Designing a minibinder against a HicB family antitoxin

The target is a type II toxin-antitoxin system HicB family antitoxin from Alphaproteobacteria.

Target sequence: MKIEYAAKFAADEDGRIVVTFRDFPEAVTDGADMDEARKEAVDLLDSTLMFRMRYREDIPAPSKSHKGEELVVPDASVAVKIALYIAMRRGNITAAELSRRLGVDNREIQRILNPHHATKTERMDKAIKATGSRAIIELQPA

Starting binder sequence: RRRRRRRRIREVYIAARIIAPKIKDGKVSEDDVGNMFKEAVEDDDDDDFDELLELFLSLIFYFLNR

Folding the sequences together gives this model.
């Protein structure tokens, strides 16, 4: 599964660019032009994913992009937290079970599971591996 | 200031759309809604706090009765 989602960009009557995600009905923003709208799309996707994780909502698999849509990738720090969250849900792994697998206490597991907390990459990689998953990093041109 | 306010309105909308179904399904009590709003709004000292709270509650009511 790749953590990337298709964004729709549509001009409104005022010439602003409205951004929506089909996979996240709650997600809407806009920008003054396409360059700003693309930046707003990343910020919107980051916020949407973090709120879904925070409120323990399901993260849908990315739908296929449609004509005229662009794929948006969240910031890497968000993507790593969401990857752990998805892996835990797929494996029905609780915070308590993950803390036992990692040998960490309740405070540390809560920091790891907090999308707003800056957790070191090595720690996040170990947490993802403890769920039985591996994160793959793919470089794509901007 | 205008850009920050627009971002906050967006965040309030996103939170309300996620939380309202949870209240309807019995997964979140109405008593907990205030705490969840505070989590969505980073700073209590925000000049727009009361307006954002009113917007949030109005959106919750709207989504619950939709």
């Amino acid at each position: 599964m790749k953590i990337e989602y298709a964004a729709k960009f549509a001009a409104d009557e005022d010439g602003r660019i409205v951004v929506t995600f089909r996979d996240f009905p709650e997600a809407v923003t806009d920008g003054a032009d396409m360059d700003e709208a693309r930046k707003e799309a990343v910020d919107l996707l980051d916020s949407t994913l973090m709120f879904r994780m925070r409120y323990r909502e399901d993260i849908p698999a990315p739908s296929k992009s449609h004509k005229g849509e662009e794929l948006v990738v969240p910031d890497a720090s968000v993507a790593v937290k969401i990857a752990l969250y998805i892996a835990m849900r797929r494996g029905n792994i609780t915070a308590a079970e993950l803390s036992r697998r990692l040998g960490v206490d309740n405070r540390e597991i809560q920091r790891i599971l907090n999308p707003h907390h800056a957790t070191k990459t090595e720690r996040m990689d170990k947490a993802i591996k403890a769920t039985g998953s591996r994160a793959i990093i793919e470089l794509q041109p901007a | 200031r205008r850009r920050r306010r627009r971002r906050r309105i967006r965040e309030v909308y996103i939170a309300a759309r996620i939380i309202a179904p949870k209240i309807k399904d019995g997964k979140v009590s109405e008593d907990d809604v205030g705490n969840m709003f505070k989590e969505a709004v980073e700073d209590d000292d925000d000049d727009d706090f009361d307006e954002l709270l009113e917007l949030f509650l109005s959106l919750i009511f709207y989504f619950l009765n939709r």

All structures and outcomes here are computed predictions, and none has been measured in the lab.

1. The starting binder, our first reference, has no reliable placement on the target, so the contacts of its P21, in helix 1, are unknown. Is P21Q likely to strengthen predicted binding? Yes, and the variant becomes the reference. Q21 makes no lasting contact with the target, so the benefit may come from removing a proline, which tends to disrupt helices.

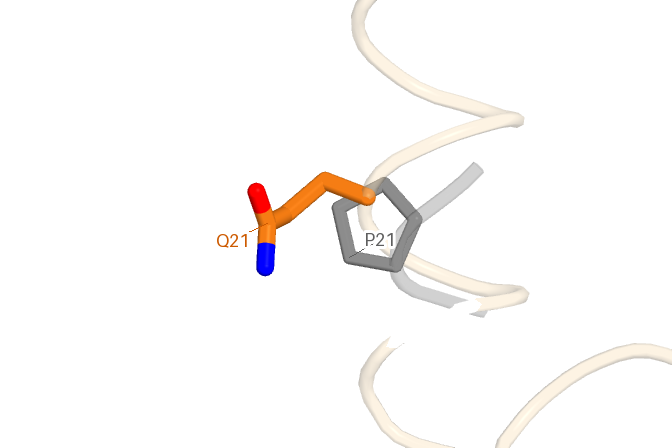
P21Q, with the old side chain gray and the new one orange; target residues, blue elsewhere, are too distant to appear. Only one of the repeated predictions is pictured each time, with dashes for its possible hydrogen bonds; the description keeps to bonds found in a majority of the models.

2. The binder's R6, in helix 1, sits near another positive charge, target R16. Is the R6K variant expected to bind worse? No, better, and the change is kept. K6 is still near R16 but forms a salt bridge with target D30, which may offset the repulsion. Binder I14 also settles against target T48.

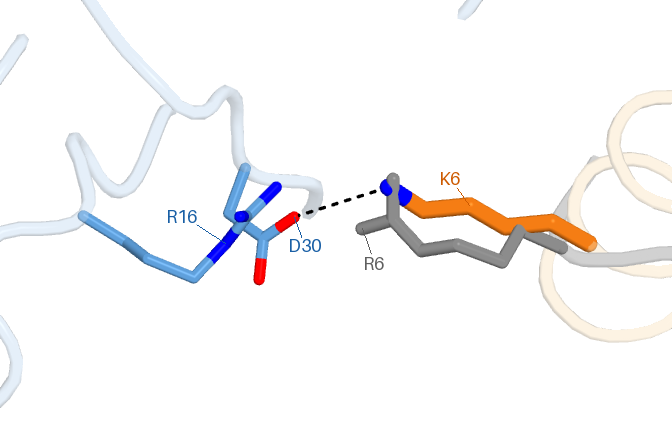
R6K beside target R16 and D30.

3. One turn along, binder R10 forms a salt bridge with target E40 and rests against D43 and L44. Might R10E make this a weaker binder in the model? Not weaker but stronger, giving a new reference. Despite the like charge of E40 nearby, E10 lies against target T29 and hydrogen-bonds to it. Binder E11 also engages target S47, and binder Y13 meets target E26. These gains apparently outweigh the lost bridge.

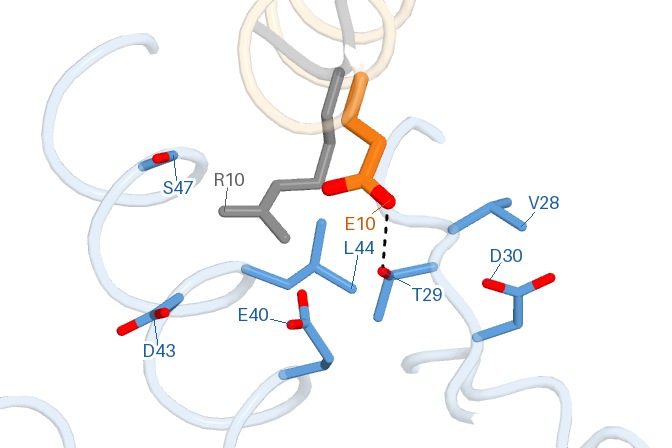
R10E among target T29, E40, D43, L44 and S47.

4. Binder E10 now holds target T29. How does E10K affect the computed favourability of binding? It drops sharply, so E10 stays. Lysine recovers the bridge to target E40 but gives up T29, and the new contacts of binder E11 and Y13 vanish. Both positive residues trail glutamate, suggesting that T29 is the more valuable partner.

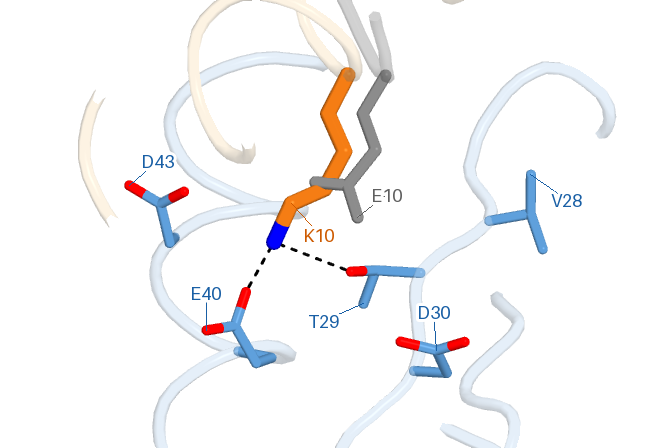
E10K near target T29 and E40.

5. Further along helix 1, I18 nestles among target E26, F51, R52, Y55 and E57, while binder I19 touches Y55. Is I18V/I19Y predicted to bind more strongly than the reference? No, far more weakly, and it is dropped. V18 reaches only E26 and F51, while Y19 meets F51 and Y55 and hydrogen-bonds to E57. The binder shifts, gaining salt bridges through its R7 but losing the hold of its K6 on target D30. Either change could be responsible.

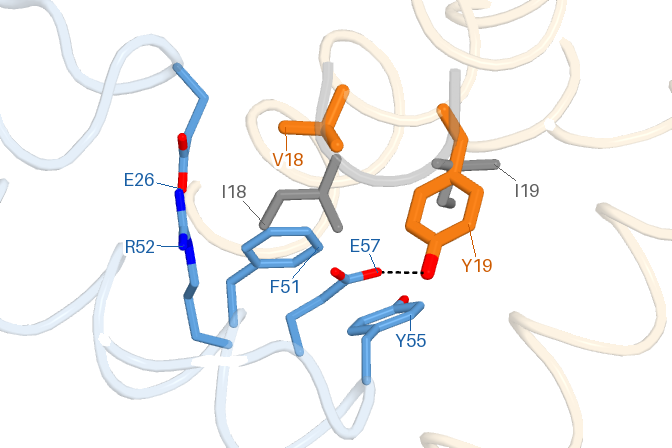
I18V/I19Y with target E26, F51, R52, Y55 and E57.

6. Binder K22, in helix 1, lies along target Y55 and E57, hydrogen-bonding to the backbone of the first and pairing with the charge of the second. Binder F37, in helix 2, only grazes Y55. Is K22S/F37L likely to improve modelled binding? No, it weakens it greatly, and the reference stands. S22 makes just a hydrogen bond to E57, and L37 has no consistent partner. Serine may be too short, though its effect is not isolated.

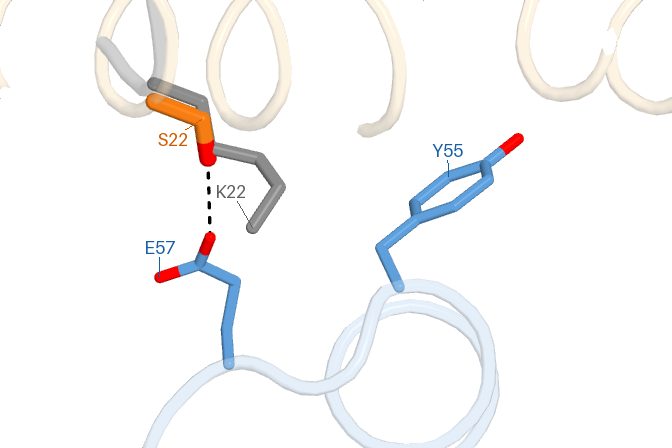
K22S beside target Y55 and E57.

7. Binder I19 leans on target Y55. Should we expect the I19W variant to bind worse? Yes, much worse, so I19 remains. The binder can no longer be placed reliably, perhaps because tryptophan is too bulky here.

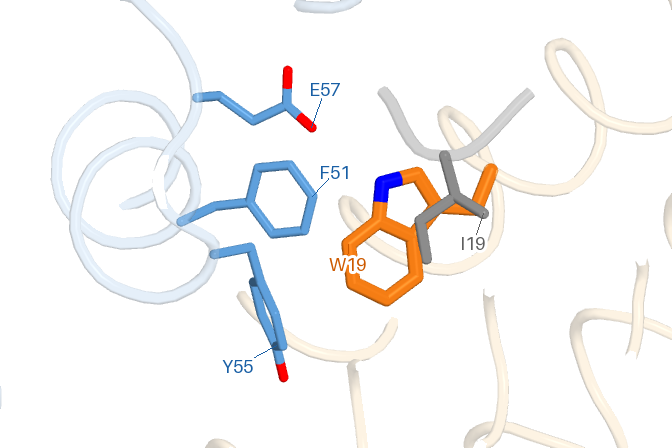
I19W with target F51, Y55 and E57.

8. Binder R17, in helix 1, covers target loop residues P25 and E26 and hydrogen-bonds to the P25 backbone. Binder E42, in a loop, hydrogen-bonds to target H116. Does R17P/E42N make a weaker binder in the prediction? Yes, far weaker, and it is discarded. P17 keeps only E26, N42 loses H116, and binder E11, Y13 and A15 lose packing. A proline distorting helix 1 is a plausible cause, though E42N may contribute.

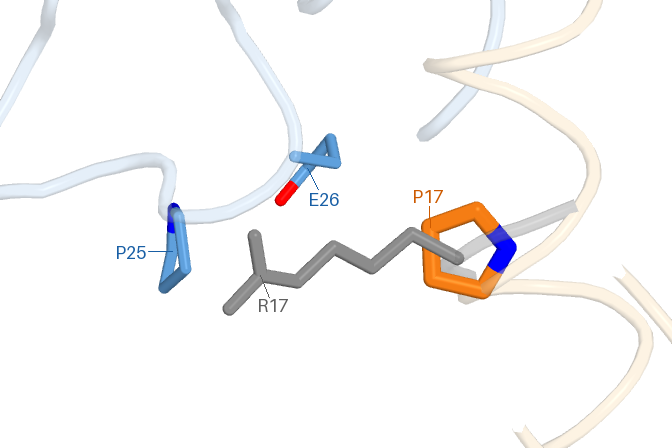
R17P next to target P25 and E26.

9. In helix 1, R3 forms salt bridges with target E40 and D43, binder K6 with target D30, and binder K22 with target E57. What does R3K/K6L/K22L do to the predicted favourability of binding? It falls steeply, and none of the changes is kept. No dependable binding arrangement emerges. Removing the charges at 6 and 22 could explain this, but the three changes cannot be separated.

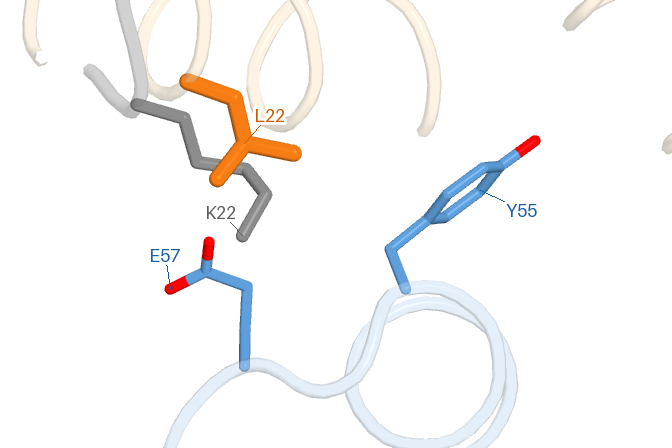
K22L with target Y55 and E57.

10. Binder E39, in helix 2, hydrogen-bonds through its backbone to target R54. Is E39D a stronger binder than the reference in the model? No, about equivalent, so E39 stays. The bond survives, as one that needs no side chain reasonably would, although binder R7 loses its salt bridge to target D43.

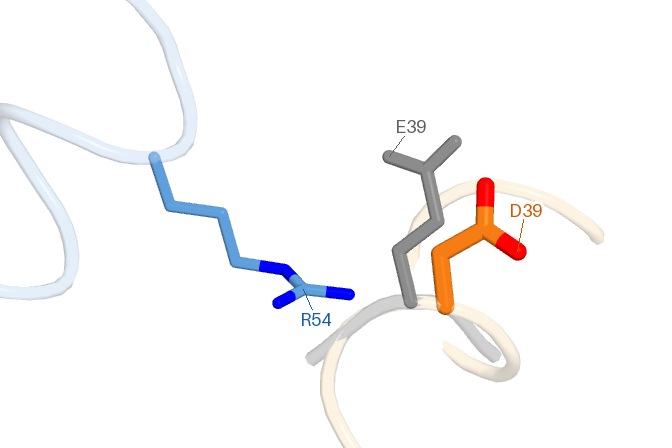
E39D beside target R54.

11. The binder's Y13, in helix 1, rests on target E26. Is Y13D likely to raise predicted affinity? No, it lowers it, and tyrosine is retained. D13 only brushes target E26 and V28, while binder I14 and R17 lose contacts with the target's P25–E26 loop. A short, negative side chain probably makes a poor cover for a glutamate.

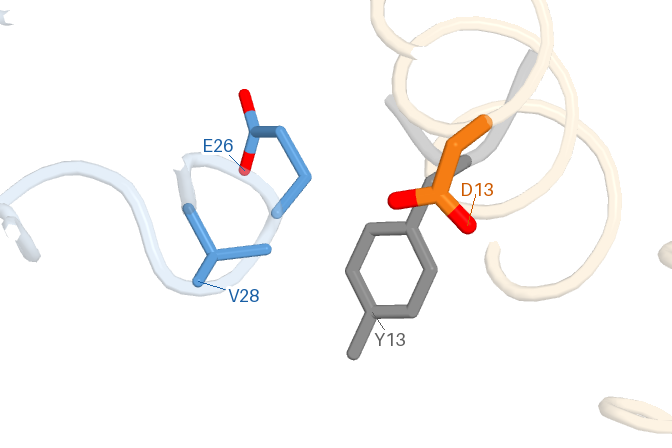
Y13D near target E26 and V28.

12. Binder I18 spans the target from E26 across F51 and R52 to Y55 and E57. Is I18V alone predicted to bind worse? Yes, far worse, and it is rejected. The model finds no convincing placement. Valine is just one carbon smaller, which suggests that this spot needs to be well filled.

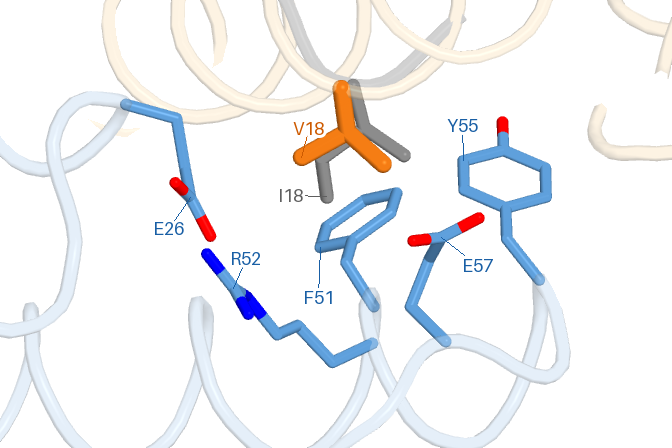
I18V, overlaid on the reference's pose, with target E26, F51, R52, Y55 and E57.

13. Binder R17 holds target P25 and E26, while binder I18 fills the spot around target F51 and Y55. Might R17Y/I18L weaken computed binding? It strengthens it, in fact, and both changes carry forward. Y17 lies against P25 and E26 without the backbone hydrogen bond, and L18 keeps all of isoleucine's partners except target E57. Leucine preserves the bulk that valine lacks and a ring may suit the loop, but neither can be credited alone.

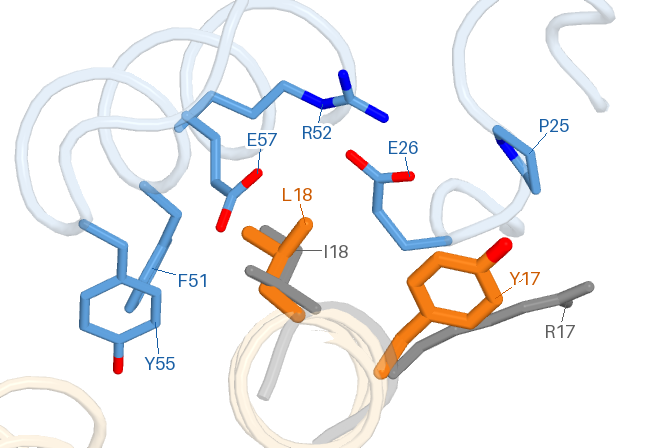
R17Y/I18L with target P25, E26, F51, R52, Y55 and E57.

14. Binder A40, in helix 2, touches target F51, and binder E42 now only skims target H116. How does the modelled favourability of binding respond to A40L/E42A? It hardly moves, and the reference is unchanged. L40 still meets F51 and A42 has no stable contact, while binder E11 and M36 lose hydrogen bonds to target S47 and Y55, respectively. The extra bulk seems to offer no net benefit in this pairing.

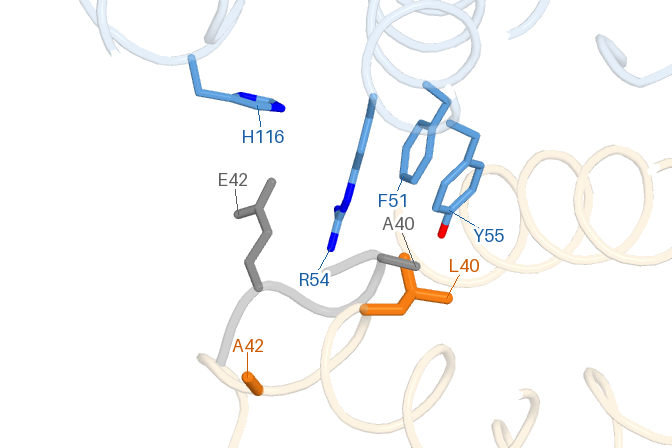
A40L/E42A with target F51, R54, Y55 and H116.

15. Binder K6 now pairs with target D30 and E40, and binder K22 with target E57. Is K6Q/K22E expected to bind more strongly than the reference? No, much more weakly, so both lysines stay. The variant has no trustworthy position on the target. Removing one positive charge and reversing another probably suits these acidic patches badly, though each change's share is unknown.

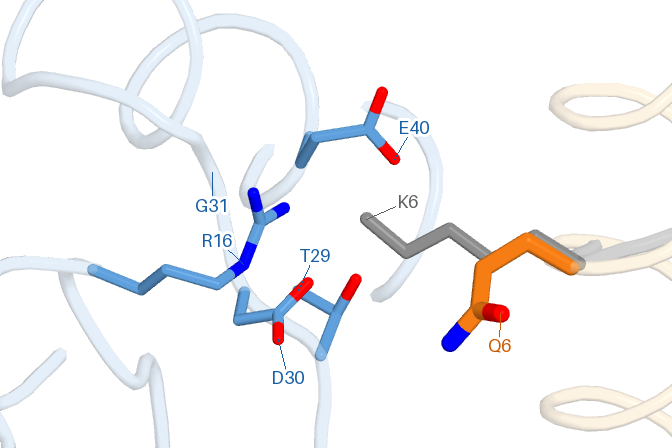
K6Q, overlaid on the reference's pose, near target R16, D30 and E40.

16. Binder R7, in helix 1, presses against target D43 and forms a salt bridge with it. Is R7K likely to tighten predicted binding? No, it looks neutral and is not adopted. K7 keeps the bridge with less packing, suggesting that charge is what counts here.

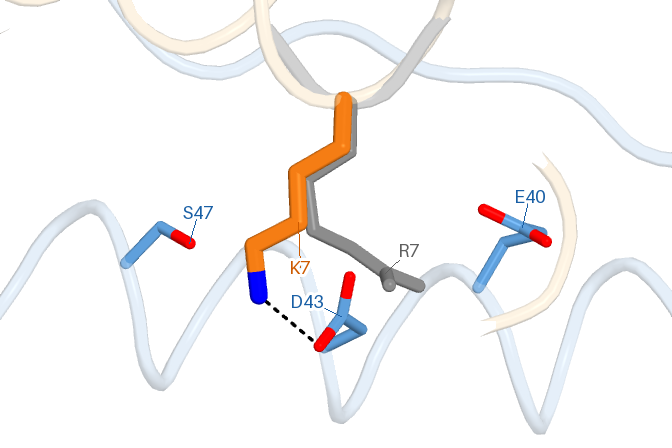
R7K near target E40, D43 and S47.

17. Binder E11, in helix 1, touches target S47 and F51 and hydrogen-bonds to the serine. Will E11Q bind worse in the model? No, about equally, and E11 stays. Q11 keeps only the F51 contact, so the bond to S47 appears dispensable.

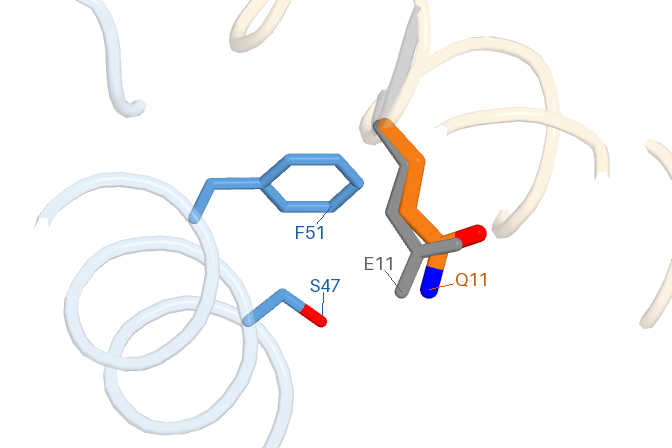
E11Q beside target S47 and F51.

18. The binder's R1, at its tip, and L57, in helix 3, have no regular target partners, while its K22 holds target Y55 and E57. Could R1N/K22M/L57Y make a weaker predicted binder? No, a stronger one, which becomes the reference. N1 and Y57 stay off the interface. M22 lies against Y55 and E57 without lysine's polar bonds, while binder K27 picks up the bridge to E57. Binder R3 regains target D43, and binder A40 reaches target Y55. Methionine may suit the aromatic surface, but no variant isolates it.

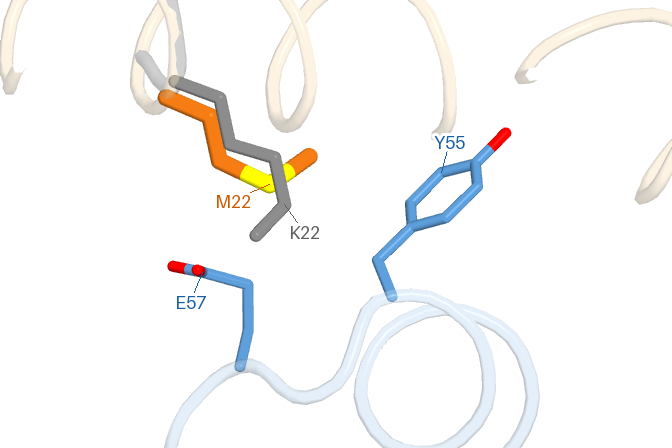
K22M against target Y55 and E57.

The best design is that of trial 18, predicted to bind far better than the start. It carries R1N/R6K/R10E/R17Y/I18L/P21Q/K22M/L57Y.

Final binder sequence: NRRRRKRRIEEVYIAAYLIAQMIKDGKVSEDDVGNMFKEAVEDDDDDDFDELLELFYSLIFYFLNR

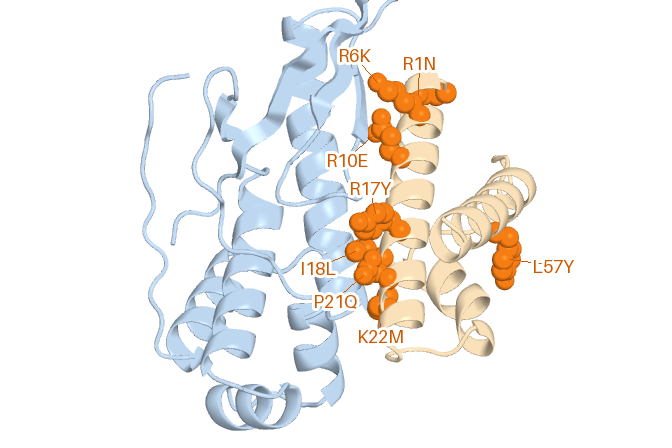
The final complex, with the target pale blue, the binder pale orange and side chains that differ from the start as orange spheres.

The predictions favor a binder whose helix 1 lays a nonpolar face over target F51 and Y55, using I14, A15, L18, I19 and M22, supported by the binder's M36, A40 and V41. Position 18 appears to need the bulk of leucine or isoleucine, and 22 does best in designs with a long, flexible methionine or lysine. Tyrosines at 13 and 17 cover the target's P25–E26 loop.

Earlier in the helix, the favored designs have positive side chains at 3, 6 and 7 facing target D30, E40 and D43, with lysine preferred at 6, and a glutamate at 10 for target T29. Conservative swaps at binder positions 7, 11 and 39 make little difference. The predictions argue against proline in helix 1, a positive charge at 10, aspartate at 13, valine at 18 and tryptophan at 19. Less certainly, since these come only in combinations, they also disfavor an uncharged residue at 6 and serine, leucine or glutamate at 22.